The starting design is a nanobody that sits against strands and loops of a DUF5655 domain-containing protein from Micrococcales, touching it with all three CDRs. Every structure and binding outcome described here is computed, and none has been measured in the laboratory.

Target sequence: MDLAEYLAAHEDSRALFDELRRVILKLGPVTERASVSQVAFRDRRTFALAWAPGQYLGERAAPLVLSVVLPWRDADPRWKEIVGPRSGGFLHHLELHGTSEIDDQVKTWIAAAYAAARS

Starting binder sequence: EVKLVESGGGLVQPGGSLRLSCAASGGVSPYDVLGWYRQTPGKQRDLVADITLLELTEYGDSVKGRFTISRDNTKNTVYLQMNSLKPEDTAVYYCARIRYRRDDGVDSKTYYWGQGTQVTVSS

A model of the two together, with the target as the first chain:
């Protein structure tokens, strides 16, 4: 089951993805690329990805994960995991369970990742 | 328990190709990074390539353009295609699983290593 099929079958994951996509596409020029496993958002470089761990882990997984690339390792405890350093910075993973969690702080992180990808 | 089993090493002539495989077992997290490191006697292990579940890749400078890392998430298997091999690529190649964890705001990084497979590039 690819990501598009997964989102069609899981309304909570789809609602999260739709809201996240809306927020990301408001930033300015953004190229969206869907694959079997993820949707990548890029301008010059990938700065954010949306994916559903339930494709791999079954029903106990978070409905959706937002992954963003920031040039620093952020201290906020909301991040589930931070992978890095990597050549583009640090890959931060945020598990999302409801659209209310896509708040001003999350929007600020997305905007920072977007700005870093453009500089 | 995490277990990593490498295969595919051997002796090859300069310009040749090899494909390494590593099967990972024991509760692989979707946040883990899988990859390959290599080591020559008396030196530290150097990154060859790594790959995330999201297929984001990194390469060591000396192998970029010649080596390709990929993974099959259904088998928890990572592959390294090595083309245009040079004598300088001779080393023990280790499969690695890098687990990142955050516990109470404290970040940690743990390497799990395979036993290694010898690659020798010689005429």

Numbering is sequential along each chain, with no antibody scheme applied. In CDR1, P30 and Y31 rest on target W51. CDR2 brings L53 and L54 to the same tryptophan, while its D50 forms a salt bridge with target R86 and its E58 hydrogen-bonds to target S87. In CDR3, Y100 lies against target V83, and the backbone of R101 and R102 hydrogen-bonds to target E81. Each binder mutant is compared with the parent sequence, the best design up to that point.

There is reason to expect that V33T/E58Y makes binding weaker. Binder position 33 only grazes the target with either side chain. Y58 gives up the glutamate's hydrogen bonds to target S87, and binder L56 loses its backbone hydrogen bond to target R86. The bulky ring may unsettle this target loop, though the two mutations cannot be judged separately. Neither is kept.

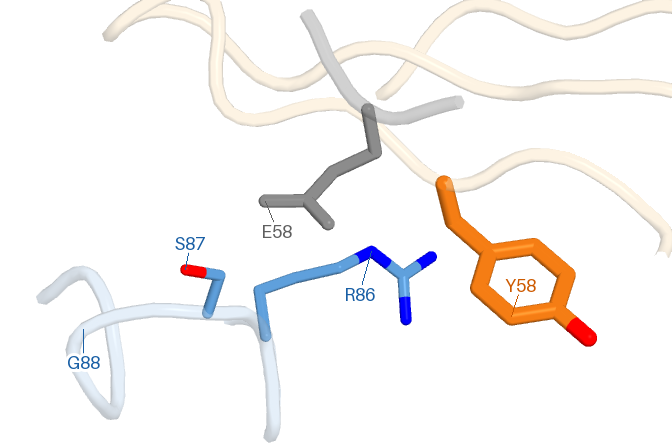
E58Y beside target R86 and S87, with the old side chain in gray, the new one in orange and target residues in blue. Here and below, any dashes link polar atoms that lie close in one sampled model; some don't hold up in repeat predictions, and the text doesn't count them.

With Y100H in place, predicted binding falls. Histidine still meets target V83, but the backbone hydrogen bonds from binder R101 and R102 to target E81 disappear. The tyrosine, which stays, may help hold CDR3 in register with this strand.

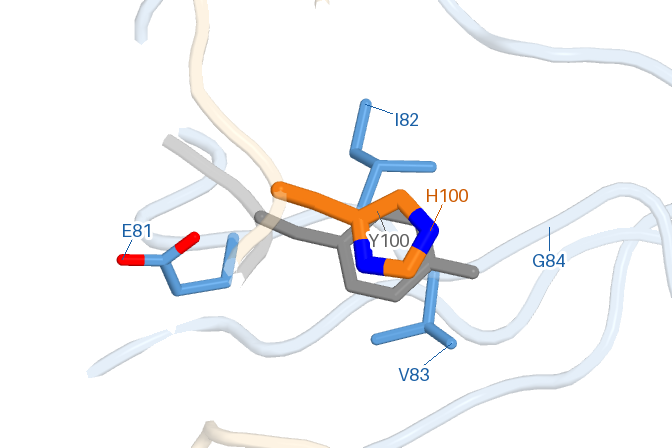
Y100H beside target residues E81 to G84.

Following Y100K, the binder is expected to bind far less tightly. The mutant cannot be placed reliably on the target, so its contacts are unknown. A flexible, charged chain is plausibly a poor substitute for a ring against the nonpolar target V83, and the parent sequence stands.

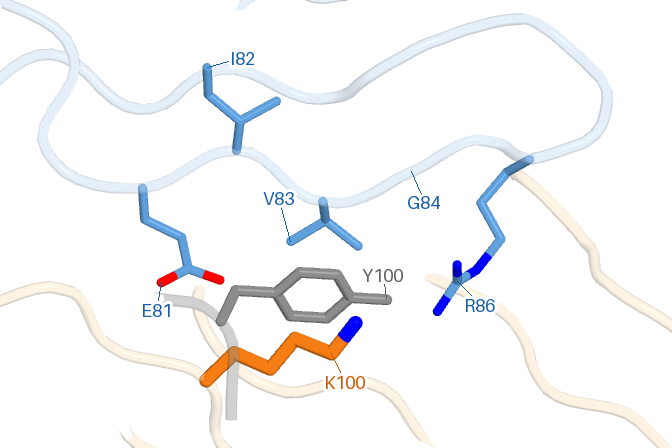
Y100K with target E81, V83 and R86.

L53F/L54D raises the predicted affinity. F53 keeps the leucine's contacts with target W51 and Y56. D54 remains against target L49 and W51, trading contact with target Q38 for hydrogen bonds to target W51 and S67. Either the aromatic packing or the new polar bonds could contribute, and both mutations enter the parent sequence.

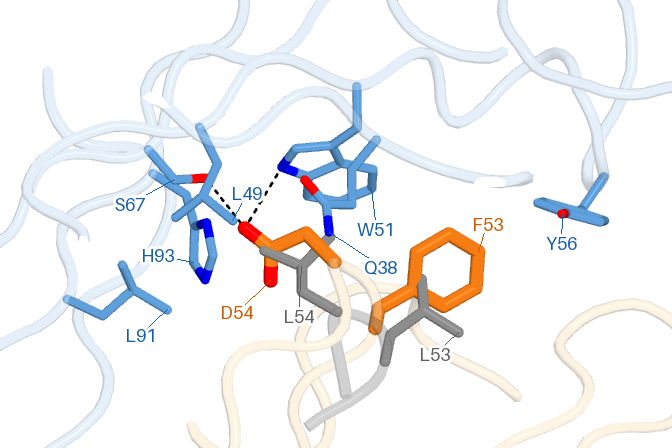
L53F/L54D among target Q38, L49, W51, Y56 and S67.

Following T52V, the modelled complex is far more stable. Both side chains lie against target L91, and they are almost the same shape, but valine has a methyl group where threonine has a hydroxyl. The likely benefit is that a polar group no longer has to shed water to meet a hydrocarbon surface. Next door, binder F53 gains contact with target Q38 and L49. V52 is carried forward with F53 and D54.

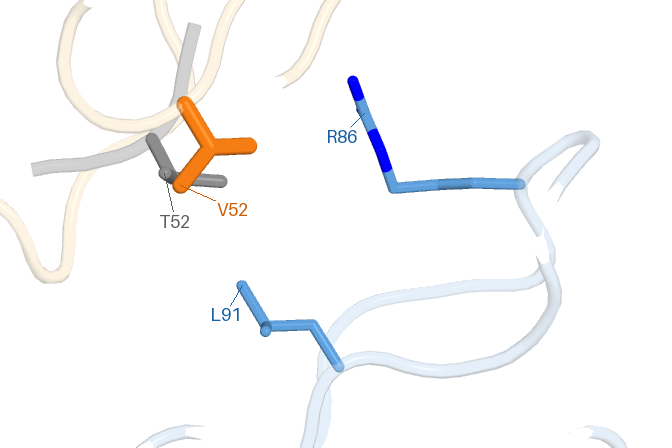
T52V with target L91 and R86.

S29T can be expected to make binding neither stronger nor weaker. The residue's contact moves from target Y56 to the adjacent L57, apparently an even exchange along this helix. The parent sequence keeps serine.

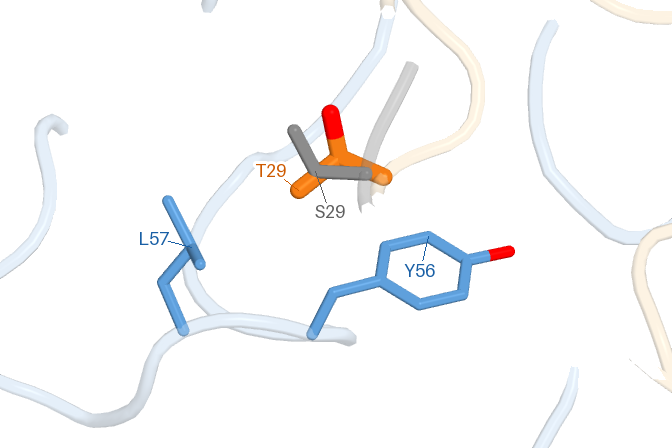
S29T beside target Y56 and L57.

With D50I/D54W in place, computed binding falls steeply. I50 cannot form the salt bridge to target R86 and finds no lasting partner. W54 replaces the aspartate's hydrogen bond, which in this parent goes to target Q38, with packing against target S37, Q38 and Y56. Binder E55 also comes away from target A40, T46 and L49. The lost charge pair, the added bulk or both may be responsible, and the mutant is dropped.

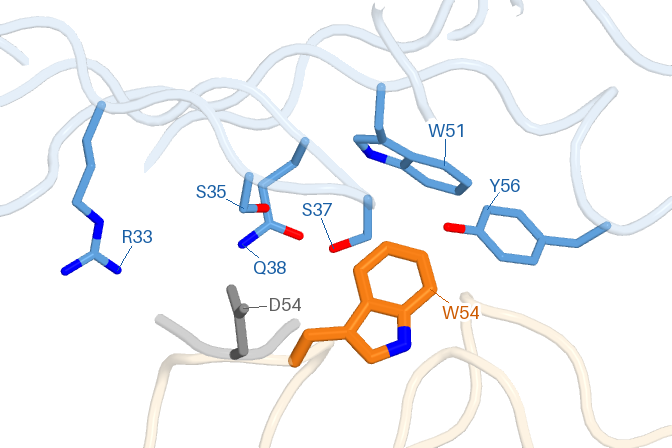
D54W among target S37, Q38, W51 and Y56.

Following Y100S, the binder is predicted to hold the target less tightly. Tyrosine covers target I82 and V83, whereas the short serine hardly reaches them, and a salt bridge between binder R99 and target E81 is lost. The strand seems to need a larger nonpolar face, and Y100 remains.

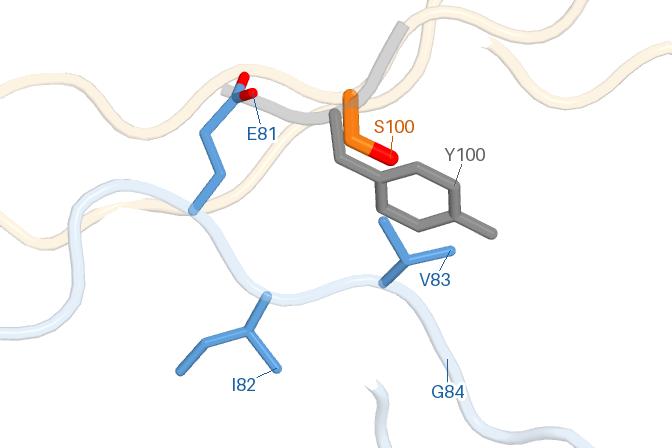
Y100S alongside target E81, I82 and V83.

Y31F leaves the predicted affinity about where it was. The ring still meets target W51 and L57, but the hydrogen bond to target E95 goes, as do contacts with target K80 and H93. The hydroxyl therefore appears to bring little net benefit. The parent sequence is unchanged.

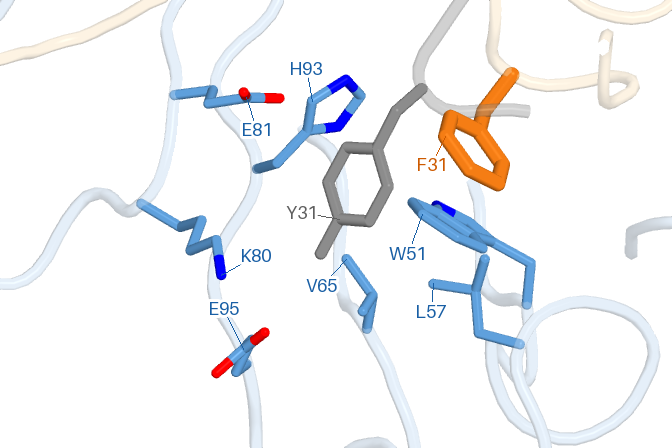
Y31F among target W51, L57, H93 and E95.

Following P30I, the complex is predicted to be much less stable. Isoleucine touches target W51 and Y56 just as proline does, so the local contacts do not explain the loss. Farther away, binder R102 loses its hydrogen bonds to the backbone of target D76 and W79. Proline, which is retained, may fix a CDR1 shape that seats the whole binder.

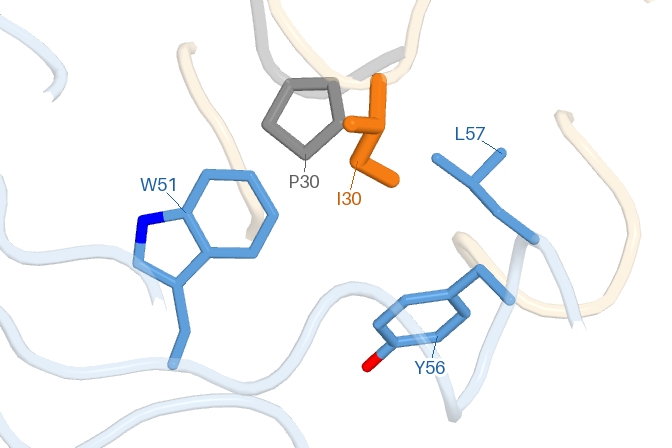
P30I near target W51, Y56 and L57, with the old binder laid onto the new pose.

There is reason to expect that E58M makes little difference to binding. Methionine stays against target R86 but has none of the glutamate's hydrogen bonds to target S87. Those bonds seem dispensable, which suggests that their loss alone does not account for the V33T/E58Y result. The mutation is not adopted.

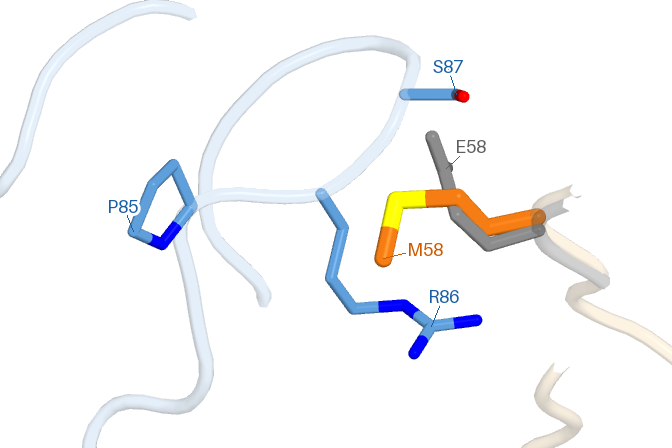
E58M beside target P85, R86 and S87.

With S29I in place, modelled binding stays level. Serine rests on target Y56, while the larger isoleucine only brushes target W51, Y56 and L57. As with threonine, extra hydrocarbon seems to find nothing useful to fill, and S29 stays.

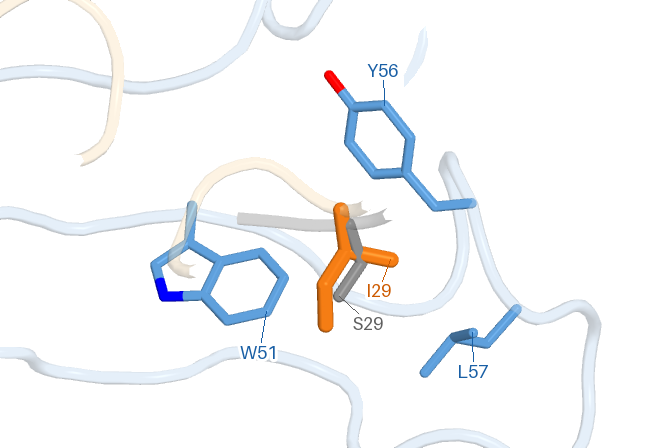
S29I near target W51, Y56 and L57.

The D54L/Y100L mutant is expected to bind far less tightly. L54 still reaches target Q38, through packing and a backbone hydrogen bond. L100 holds on to target V83 but not I82, and binder R99 loses its salt bridge to target E81. The earlier replacements of Y100 cast suspicion on that position, although this pair does not isolate it. Both mutations are set aside.

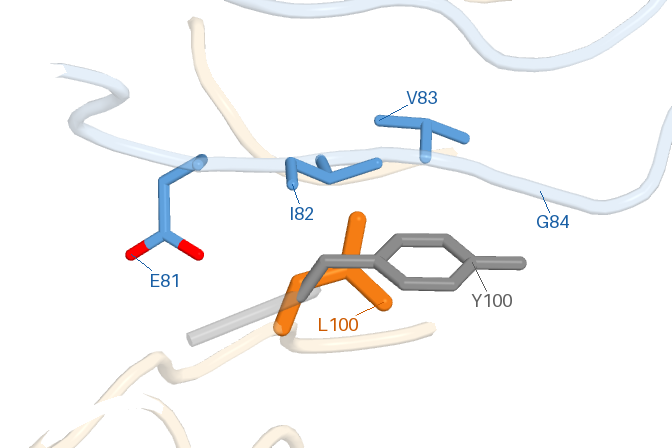
Y100L against target residues E81 to G84.

The reversion F53L keeps the computed affinity roughly unchanged. Leucine preserves the contacts with target L49 and W51, loses the one with target H93, and makes a backbone hydrogen bond to target Q38. In this setting a large hydrophobic side chain appears sufficient, aromatic or not. The parent sequence retains F53.

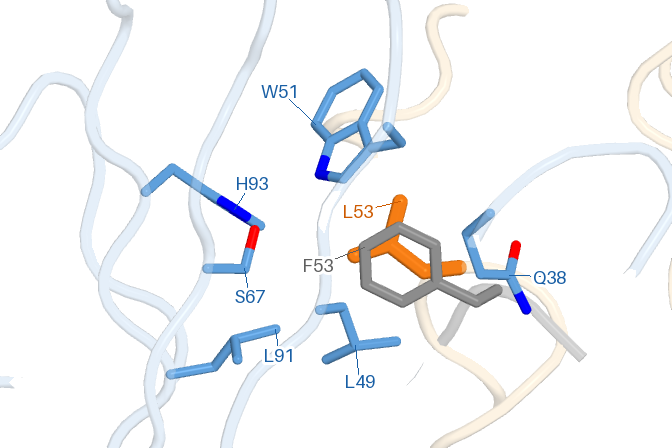
F53L among target Q38, L49, W51 and H93.

Following Y31D/D54L, the modelled complex is about equally stable. D31 still touches target W51, but it loses the tyrosine's other partners and brings a negative charge close to target E81. L54 leans on target Q38 where the aspartate made a hydrogen bond. The contacts do not show why this costs so little. Unless the mutations offset each other, leucine is acceptable at position 54, which points further to Y100L as the burden in D54L/Y100L. The parent sequence stands.

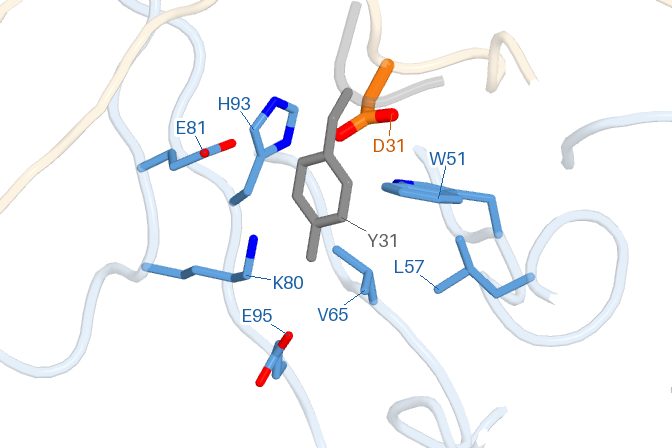
Y31D among target W51, K80, E81 and E95.

V28M/R102Q can be expected to weaken binding. Binder position 28 only skims target Y56 before and after. Q102 lies against target R73, abandoning the arginine's contact with target K80 and its hydrogen bonds to the backbone of target D76 and W79. Arginine is well suited to reaching backbone carbonyls, so its removal is the likelier cause, though it is not tested alone. Neither mutation is kept.

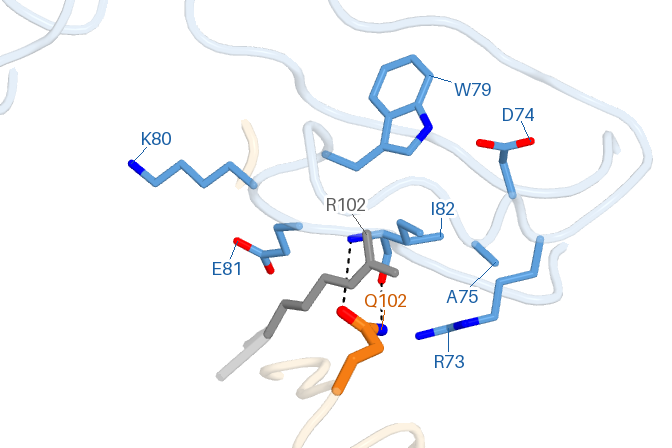
R102Q with target R73, W79 and K80.

With Y31H in place, predicted binding rises. Histidine keeps a ring against target W51 and H93, and hydrogen-bonds to target E81 instead of E95, while binder R99 loses its salt bridge to that same E81. A compact polar ring may suit this mixed aromatic and acidic patch, since phenylalanine cannot donate a hydrogen bond and aspartate brings a like charge. The new bond is probably only part of the reason, because Y31 also makes it in the S29I mutant without a gain. H31 is adopted.

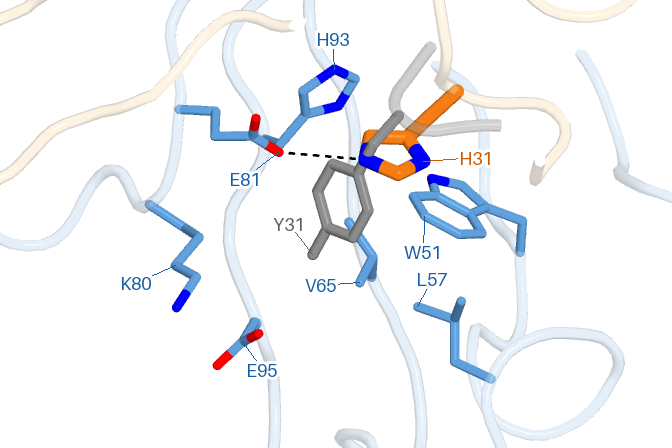
Y31H among target W51, E81, H93 and E95.

The best design overall is Y31H/T52V/L53F/L54D, which is predicted to bind far better than the starting design and has a confidently modelled interface.

Final binder sequence: EVKLVESGGGLVQPGGSLRLSCAASGGVSPHDVLGWYRQTPGKQRDLVADIVFDELTEYGDSVKGRFTISRDNTKNTVYLQMNSLKPEDTAVYYCARIRYRRDDGVDSKTYYWGQGTQVTVSS

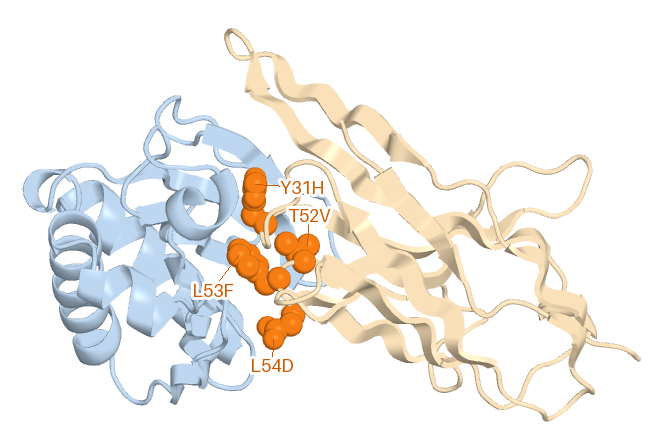
The whole final complex, with the target in pale blue, the binder in pale orange and the side chains that differ from the start as orange spheres.

The predictions favor a binder whose CDR2 lays hydrophobic side chains over target L49, W51 and L91. Valine at binder position 52 gives the clearest single gain, and either phenylalanine or leucine serves at 53. Acidic residues border this patch in the final model: binder D50 pairs with target R86, D54 with target R33, and E55 with target R33 and R42. Their separate contributions are not established, and D54 appears replaceable by leucine.

On either side, the predictions favor proline at binder position 30, histidine at 31 against target W51, H93 and E81, tyrosine at 100 over target I82 and V83, and probably arginine at 102 to reach the target backbone. Binder position 29 tolerates threonine or isoleucine, and 58 tolerates methionine. The changes to avoid are a return to threonine at 52, isoleucine at 30, and smaller or charged replacements for Y100, along with the combinations D50I/D54W, V33T/E58Y and V28M/R102Q.